Designing a minibinder against FliW

A phenylalanine on a loop of FliW, a flagellar assembly factor from Bacillaceae, lay between a hydrophobic patch and a stretch of exposed backbone. A 94-residue minibinder was modelled against both surfaces.

Target sequence: MHIETKYHGAISVPEADHKRFPNGLPGFETEKMFVLLPFADNTPYYILQSVKTPELAFVLVNPFLFFETYQFTLDDHTKQAMDVKAREELAVYTVVTLKEPFEETTVNLKAPIVINQRTGKARQMILEDQVYTTRQLLVERNEEASECSS

Starting binder: NILEQEEIELKIELNFKGKLKKVKINIIKSRFKDRTRFDVLIKDNDGYTARARIIRFKSGRITVERLPVKEKKIMDEKFFYKLVLLIIVKVVAQ

In silico complex, binder last:
Amino acid sequence: MHIETKYHGAISVPEADHKRFPNGLPGFETEKMFVLLPFADNTPYYILQSVKTPELAFVLVNPFLFFETYQFTLDDHTKQAMDVKAREELAVYTVVTLKEPFEETTVNLKAPIVINQRTGKARQMILEDQVYTTRQLLVERNEEASECSS
Amino acid sequence: NILEQEEIELKIELNFKGKLKKVKINIIKSRFKDRTRFDVLIKDNDGYTARARIIRFKSGRITVERLPVKEKKIMDEKFFYKLVLLIIVKVVAQ
Repeated sequence: MHIETKYHGAISVPEADHKRFPNGLPGFETEKMFVLLPFADNTPYYILQSVKTPELAFVLVNPFLFFETYQFTLDDHTKQAMDVKAREELAVYTVVTLKEPFEETTVNLKAPIVINQRTGKARQMILEDQVYTTRQLLVERNEEASECSS
Repeated sequence: NILEQEEIELKIELNFKGKLKKVKINIIKSRFKDRTRFDVLIKDNDGYTARARIIRFKSGRITVERLPVKEKKIMDEKFFYKLVLLIIVKVVAQ
């Protein structure tokens, strides 16, 4: 199947490699099919590209490289909905929001994208019981701006 | 076989492990018929160093290879990958 992409031009991707989001993504509920492409090989960065909408693509990162304590558990109904048979089947990604200036760039740790690598079933979760933020800085912020708040 | 060559310098300030890092990034951009190569040298104000070769193919595919450095102070891997994202967005994908 040939698709048009935001960053990779026209590419050919087997339908078996599509990632299926039965309920889409928040704000994009009609976008059910994506492909996961490396943003750059040998880096933790990926592009989640809409199959039908060329300009709709998300920059993703493997959060465990940058946030060593990041973790969460899937409840049983989510495991069943995603057809999870083993933990090793799951891949976890978080959305990067690129900013100008770059040091304001954020990662959405509260709403990871979880993909079952065996089946291609995927969803974006909301971690309600965790302390994670939707706007975790990828880069540490300068401290001088916060000194007056204490 | 290099068709065109350009030097690019980026300077950025970032916090890392509670310390302000002033980073200089020097890039030699070499354009070929079917790809562009970016030879990258990164140094911070404490002497930590990283080298990388980034290749952008005509297809839009990008590869990153971290290269060995001769310097004794080797840049932290997490910090390196944060700077790699900056380099891709500001320079390579332009």

That phenylalanine was the target's F39. The binder's helix lay across it and the target's Y45, L98 and F102, while the binder's fifth strand paired with the backbone of target D41 and its first strand ran past target V139 to N142. All structures and outcomes here are computed predictions, and none was measured in an experiment. In each round, a script made substitutions in the reference, the best design up to that point.

Round 1. Y81F, in the binder's helix, scored level with the reference and was not kept. The tyrosine had hydrogen-bonded to the backbone of target N42 and rested against target T43, P44, L65 and F66. Phenylalanine gave up that bond and the L65 contact but preserved the rest, which suggested that the hydroxyl was dispensable while a ring remained.

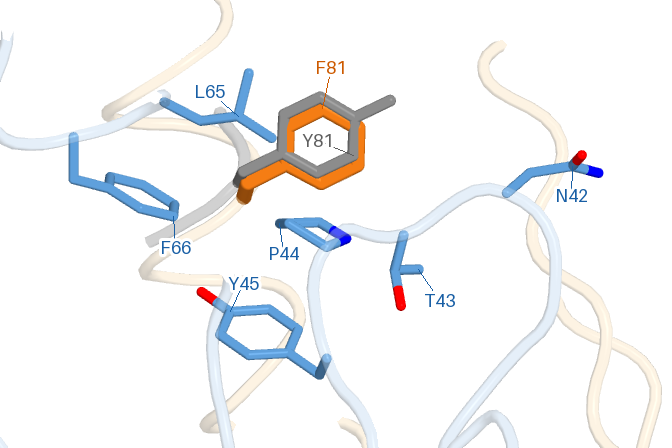
Y81F beside target N42, T43, P44 and F66, with the old side chain in gray, the new one in orange and target residues in blue. Throughout, dashed lines are the polar contacts of just the one model drawn; the text goes by what most predictions agree on, which may be fewer bonds.

Round 2. K78R and Y81N, both in the helix, together scored below the reference and were dropped. Lysine had formed a salt bridge with target E68 and leaned on target F66, whereas arginine only grazed them. Asparagine still reached target P44 and F66 but lost N42, T43 and L65. Removing the ring was a plausible cost, though the pair left the blame unsettled.

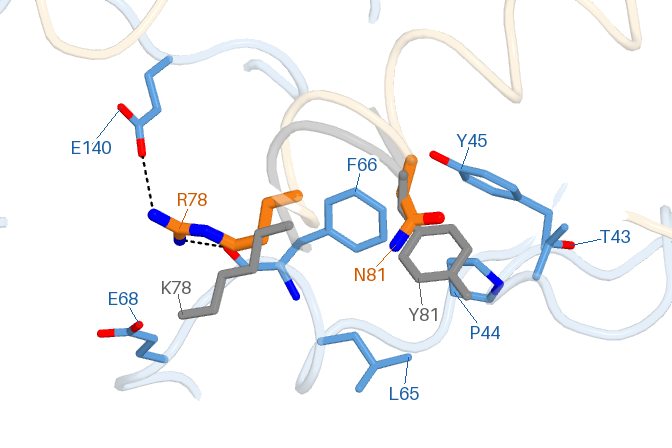
Y81N and K78R with target T43, P44, F66 and E68.

Round 3. S59A, in a binder loop, made no real difference to the score, so serine stayed. Serine had skimmed target H8, and alanine came just as faintly near H8, A10 and I11. Neither small side chain seemed to contribute much at this rim.

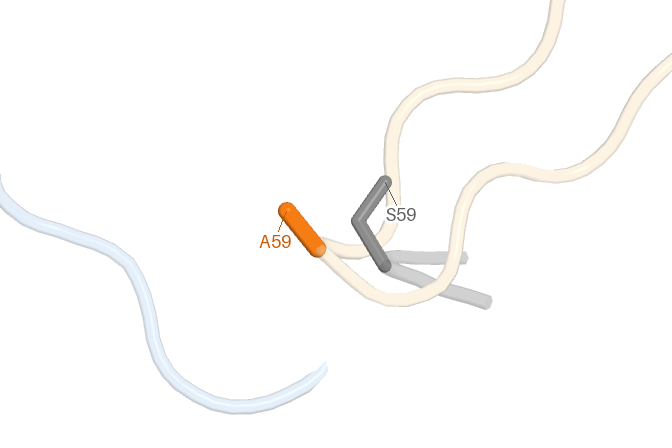
S59A, with no target residue close enough to be drawn.

Round 4. N15G in the first strand, paired with L86F in the helix, scored above the reference and replaced it. Asparagine had lain along target E140 to N142, hydrogen-bonding to the backbone of R141. Glycine instead made a backbone-to-backbone hydrogen bond with E140, perhaps because the chains could approach more closely. At binder position 86, phenylalanine took over leucine's contact with target F102, putting one ring against another. Either change could have supplied the gain.

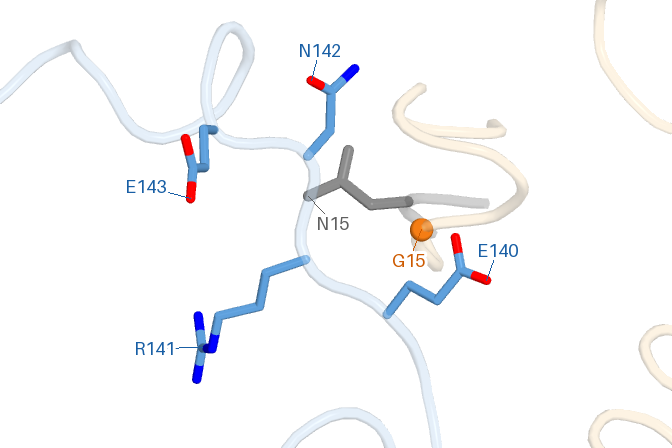
N15G alongside target E140, R141 and N142.

Round 5. The helix substitutions K82T and V89I lifted the score above the reference, and both were carried forward. Lysine had stretched across target F66, L138 and V139 and hydrogen-bonded to the L138 backbone, while threonine made only glancing contacts. Isoleucine met target F39 and L98, as valine had. The contacts offered no clear explanation, although removing a charge from hydrophobic surroundings or adding a little nonpolar bulk might have helped.

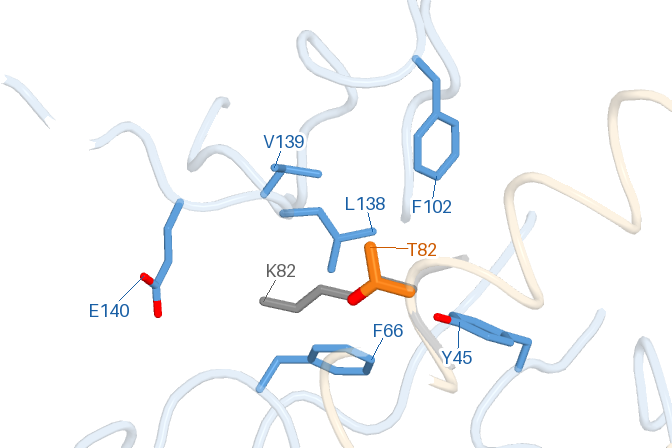
K82T among target Y45, F66, F102, L138 and V139.

Round 6. With L20A in the second strand and I89V in the helix, the design scored about the same, and the reference stood. Alanine, like leucine, merely brushed target N142. Valine held on to target L98 but lost F39. That tolerance hinted that K82T had mattered more in round 5, without isolating it.

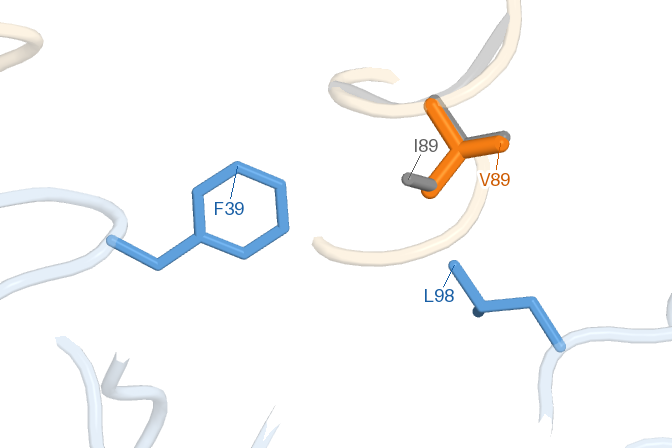
I89V next to target F39 and L98.

Round 7. L85F and F86Y, neighbours in the helix, scored neither above nor below the reference and were set aside. Leucine 85 had nestled among target F39, Y45, L98 and F102. Phenylalanine kept these and also reached target V59, V96 and L138, while tyrosine 86 stayed on F102. The pocket apparently had room for a ring, but the extra contacts brought no net predicted benefit.

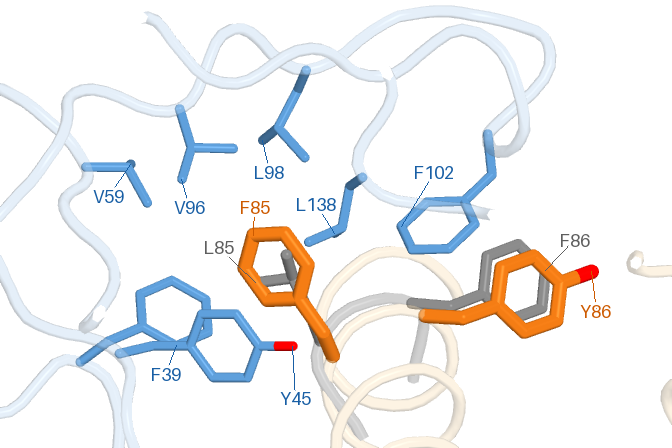
L85F and F86Y with target F39, Y45, V59, V96, L98 and F102.

Round 8. L14E in the first strand and Y81E in the helix put the score below the reference, and neither was retained. Leucine had lain against target E103 and V139, but glutamate found no stable partner. Glutamate 81 kept target P44 and its backbone bond to Y45 while losing N42 and T43. The binder shifted, and its G15 and K17 lost their hydrogen bonds to target E140. Trading hydrophobic surface for negative charge probably suited this acidic site poorly.

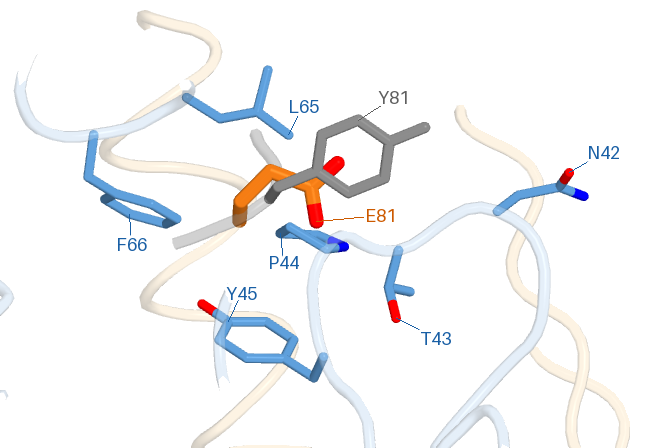
Y81E beside target N42, T43, P44 and Y45.

Round 9. R51V, in the fourth strand, left the score essentially unchanged and was not adopted. Neither arginine nor valine touched the target consistently. Contacts moved elsewhere, with binder I12 and E13 meeting target E103 in place of binder L14, but to no net effect.

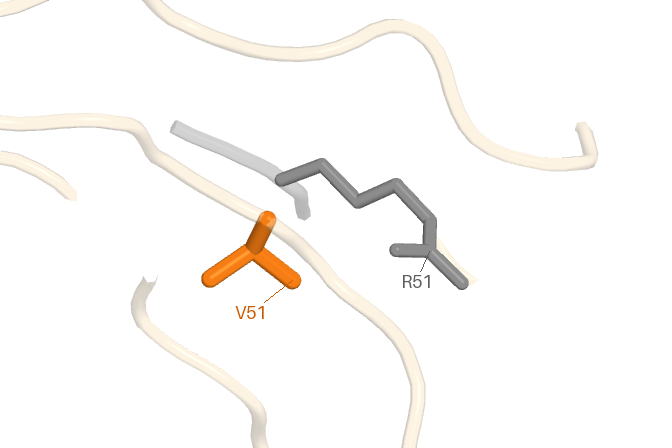
R51V, with no target residue near enough to appear.

Round 10. E13P in the first strand and L85M in the helix scored far below the reference and were discarded. Proline pressed against target E103, which glutamate had scarcely reached. Methionine extended to target V59 and V96 but left F102. The binder moved, its I12 also losing F102 and its L14 losing target E103 and V139. Proline lacks a backbone NH and may have distorted the strand, or the flexible methionine may have seated the helix differently; the round could not separate the two.

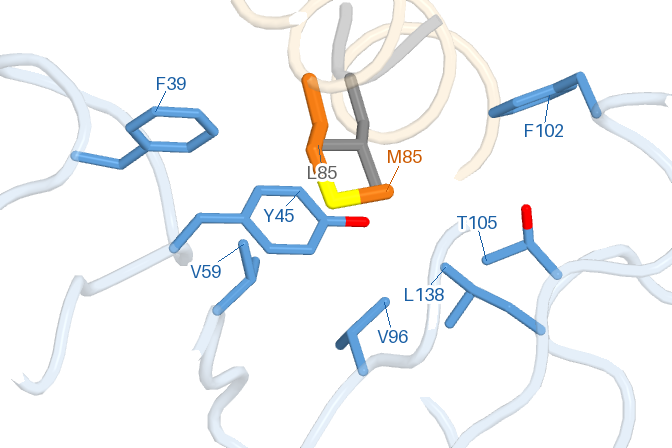
L85M among target F39, Y45, V59, V96 and F102.

Round 11. K17A and G18R, in the loop after the first strand, scored on a par with the reference, which remained in place. Alanine kept lysine's hydrogen bond to target E140, as expected for a bond made through the binder's backbone. Arginine added a backbone bond to E140, which glycine had only skirted, but formed no salt bridge. Meanwhile, binder G15 lost its E140 bond and binder K90 its salt bridge to target E100.

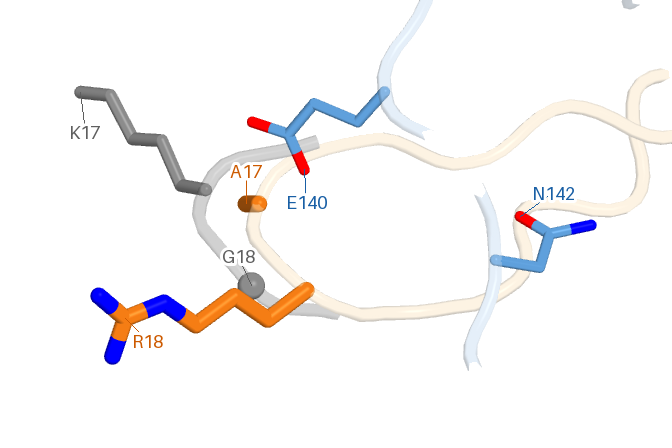
G18R and K17A near target E140 and N142.

Round 12. S59D in a loop and K78E in the helix fell below the reference in score and were rejected. Aspartate, like serine, hardly met target H8. Glutamate 78 exchanged lysine's contact with target L65 for F66 and lost the salt bridge to target E68. Placing like charges near each other was a likely cost, though the aspartate may have contributed.

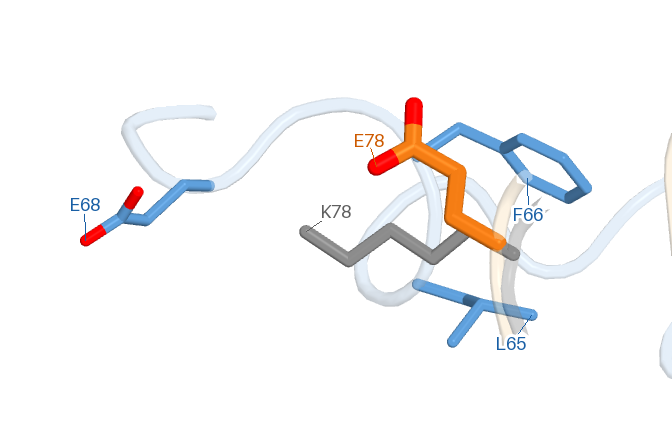
K78E with target L65, F66 and E68.

Round 13. F16H, in the first strand, scored much like the reference and went no further. Both rings had only fleeting contact with target E140. Binder G15 lost its E140 bond and binder K78 traded its E68 salt bridge for a bond to the target's F66 backbone, suggesting that neither original link was essential.

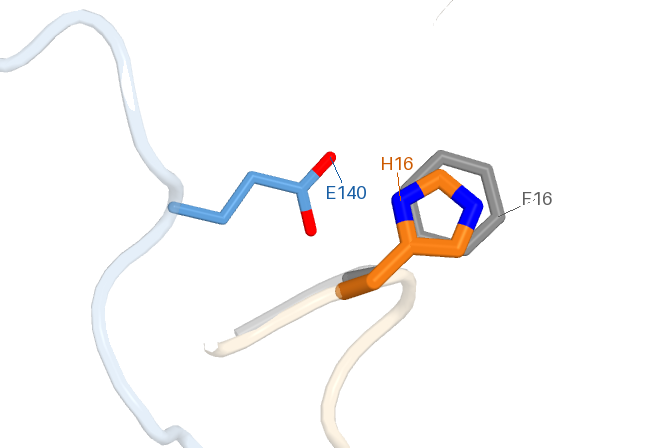
F16H near target E140.

Round 14. K78R and F86Y, both in the helix, roughly matched the reference's score and were not kept. Arginine lay against target L65 and F66 without lysine's salt bridge to E68, and tyrosine preserved the contact with target F102. Arginine's acceptability here pointed toward Y81N as the trouble in round 2, although the surrounding design had since changed.

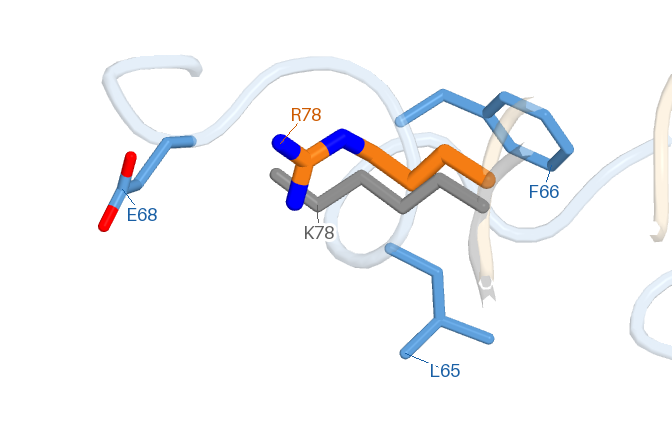
K78R beside target L65, F66 and E68.

Round 15. I88L, in the helix, scored above the reference and became the new one. Isoleucine had touched target F39, and leucine reached both F39 and A40. Binder A93 also settled against target Y7 and F39, and binder I62 against target H8, while the G15–E140 bond and K78–E68 salt bridge disappeared. Leucine branches farther from the backbone and generally suits helices, so it may have fitted more snugly around F39. This gain belonged to a single substitution.

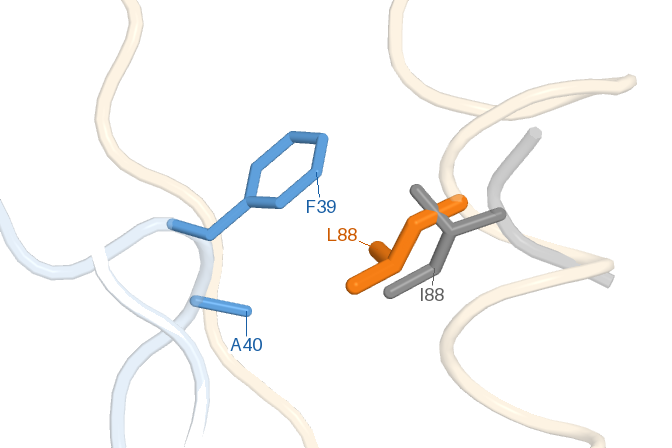
I88L against target F39 and A40.

Round 16. K22D, in the second strand, gave about the same score, and lysine was retained. Neither side chain had a lasting contact with the target, which probably explained why reversing the charge mattered so little.

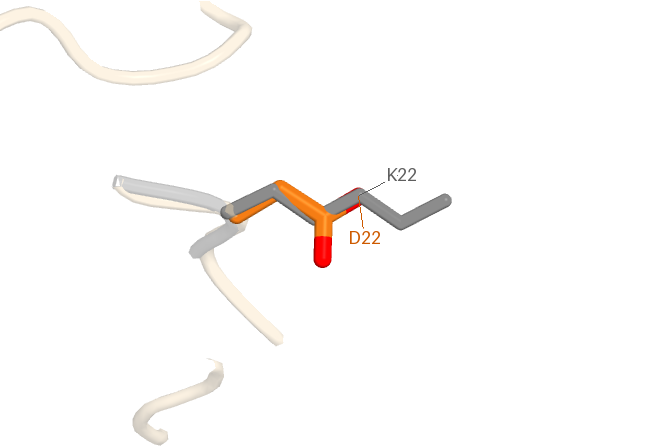
K22D, with no target residue within drawing distance.

Round 17. G15Y in the first strand and F86L in the helix scored even with the reference and were not taken up. Glycine had by now only grazed target V139 to N142. Tyrosine lay against target R141 and made a backbone hydrogen bond to target E103, while binder K17 paired with the E140 and R141 backbone. Leucine still covered target F102. Neither glycine nor phenylalanine from round 4 thus appeared irreplaceable.

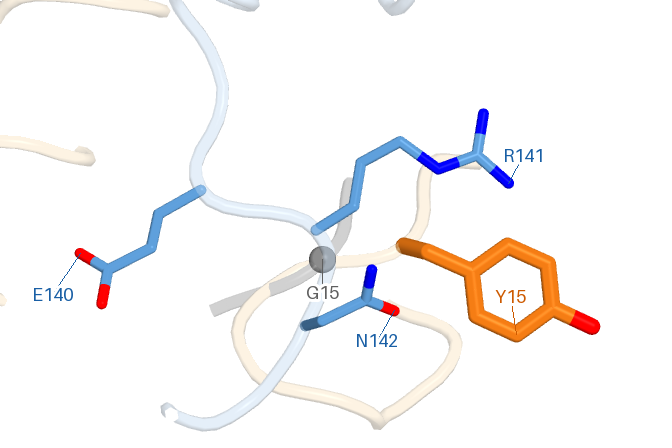
G15Y alongside target E140, R141 and N142.

The best design came from round 15 and carried N15G, K82T, L86F, I88L and V89I. It scored far above the starting binder, with a confidently predicted interface.

Final binder: NILEQEEIELKIELGFKGKLKKVKINIIKSRFKDRTRFDVLIKDNDGYTARARIIRFKSGRITVERLPVKEKKIMDEKFFYTLVLFILIKVVAQ

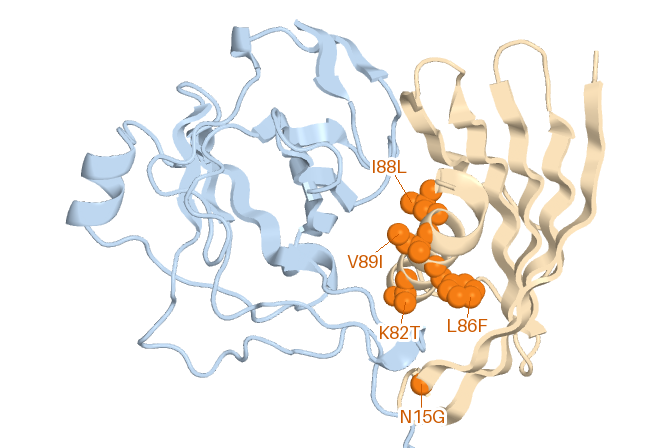
The final complex, with the target in pale blue, the binder in pale orange and side chains that differ from the start as orange spheres.

The predictions favored a hydrophobic helix face over the target's F39, Y45, L98 and F102. On the binder, that meant leucine at 88, leucine or phenylalanine at 85, and isoleucine or valine at 89. Position 86 accepted leucine or an aromatic ring against target F102, position 81 did best with a ring over target T43 and P44, and threonine at 82 accompanied a gain over lysine.

Around this core, the modelled interface kept binder I62 and V64 paired with the target's D41 backbone, binder R61 and K90 bridged to target D41 and E100, and binder L14 against target V139. Of these, only L14 was varied. Lysine or arginine suited binder position 78, while positions 16, 22 and 51 tolerated the changes tried.

The predictions disfavored designs with acidic residues at binder positions 14, 59, 78 or 81, asparagine at 81, or proline at 13 alongside methionine at 85. Each of those warnings came from a paired substitution, so the individual costs remained uncertain.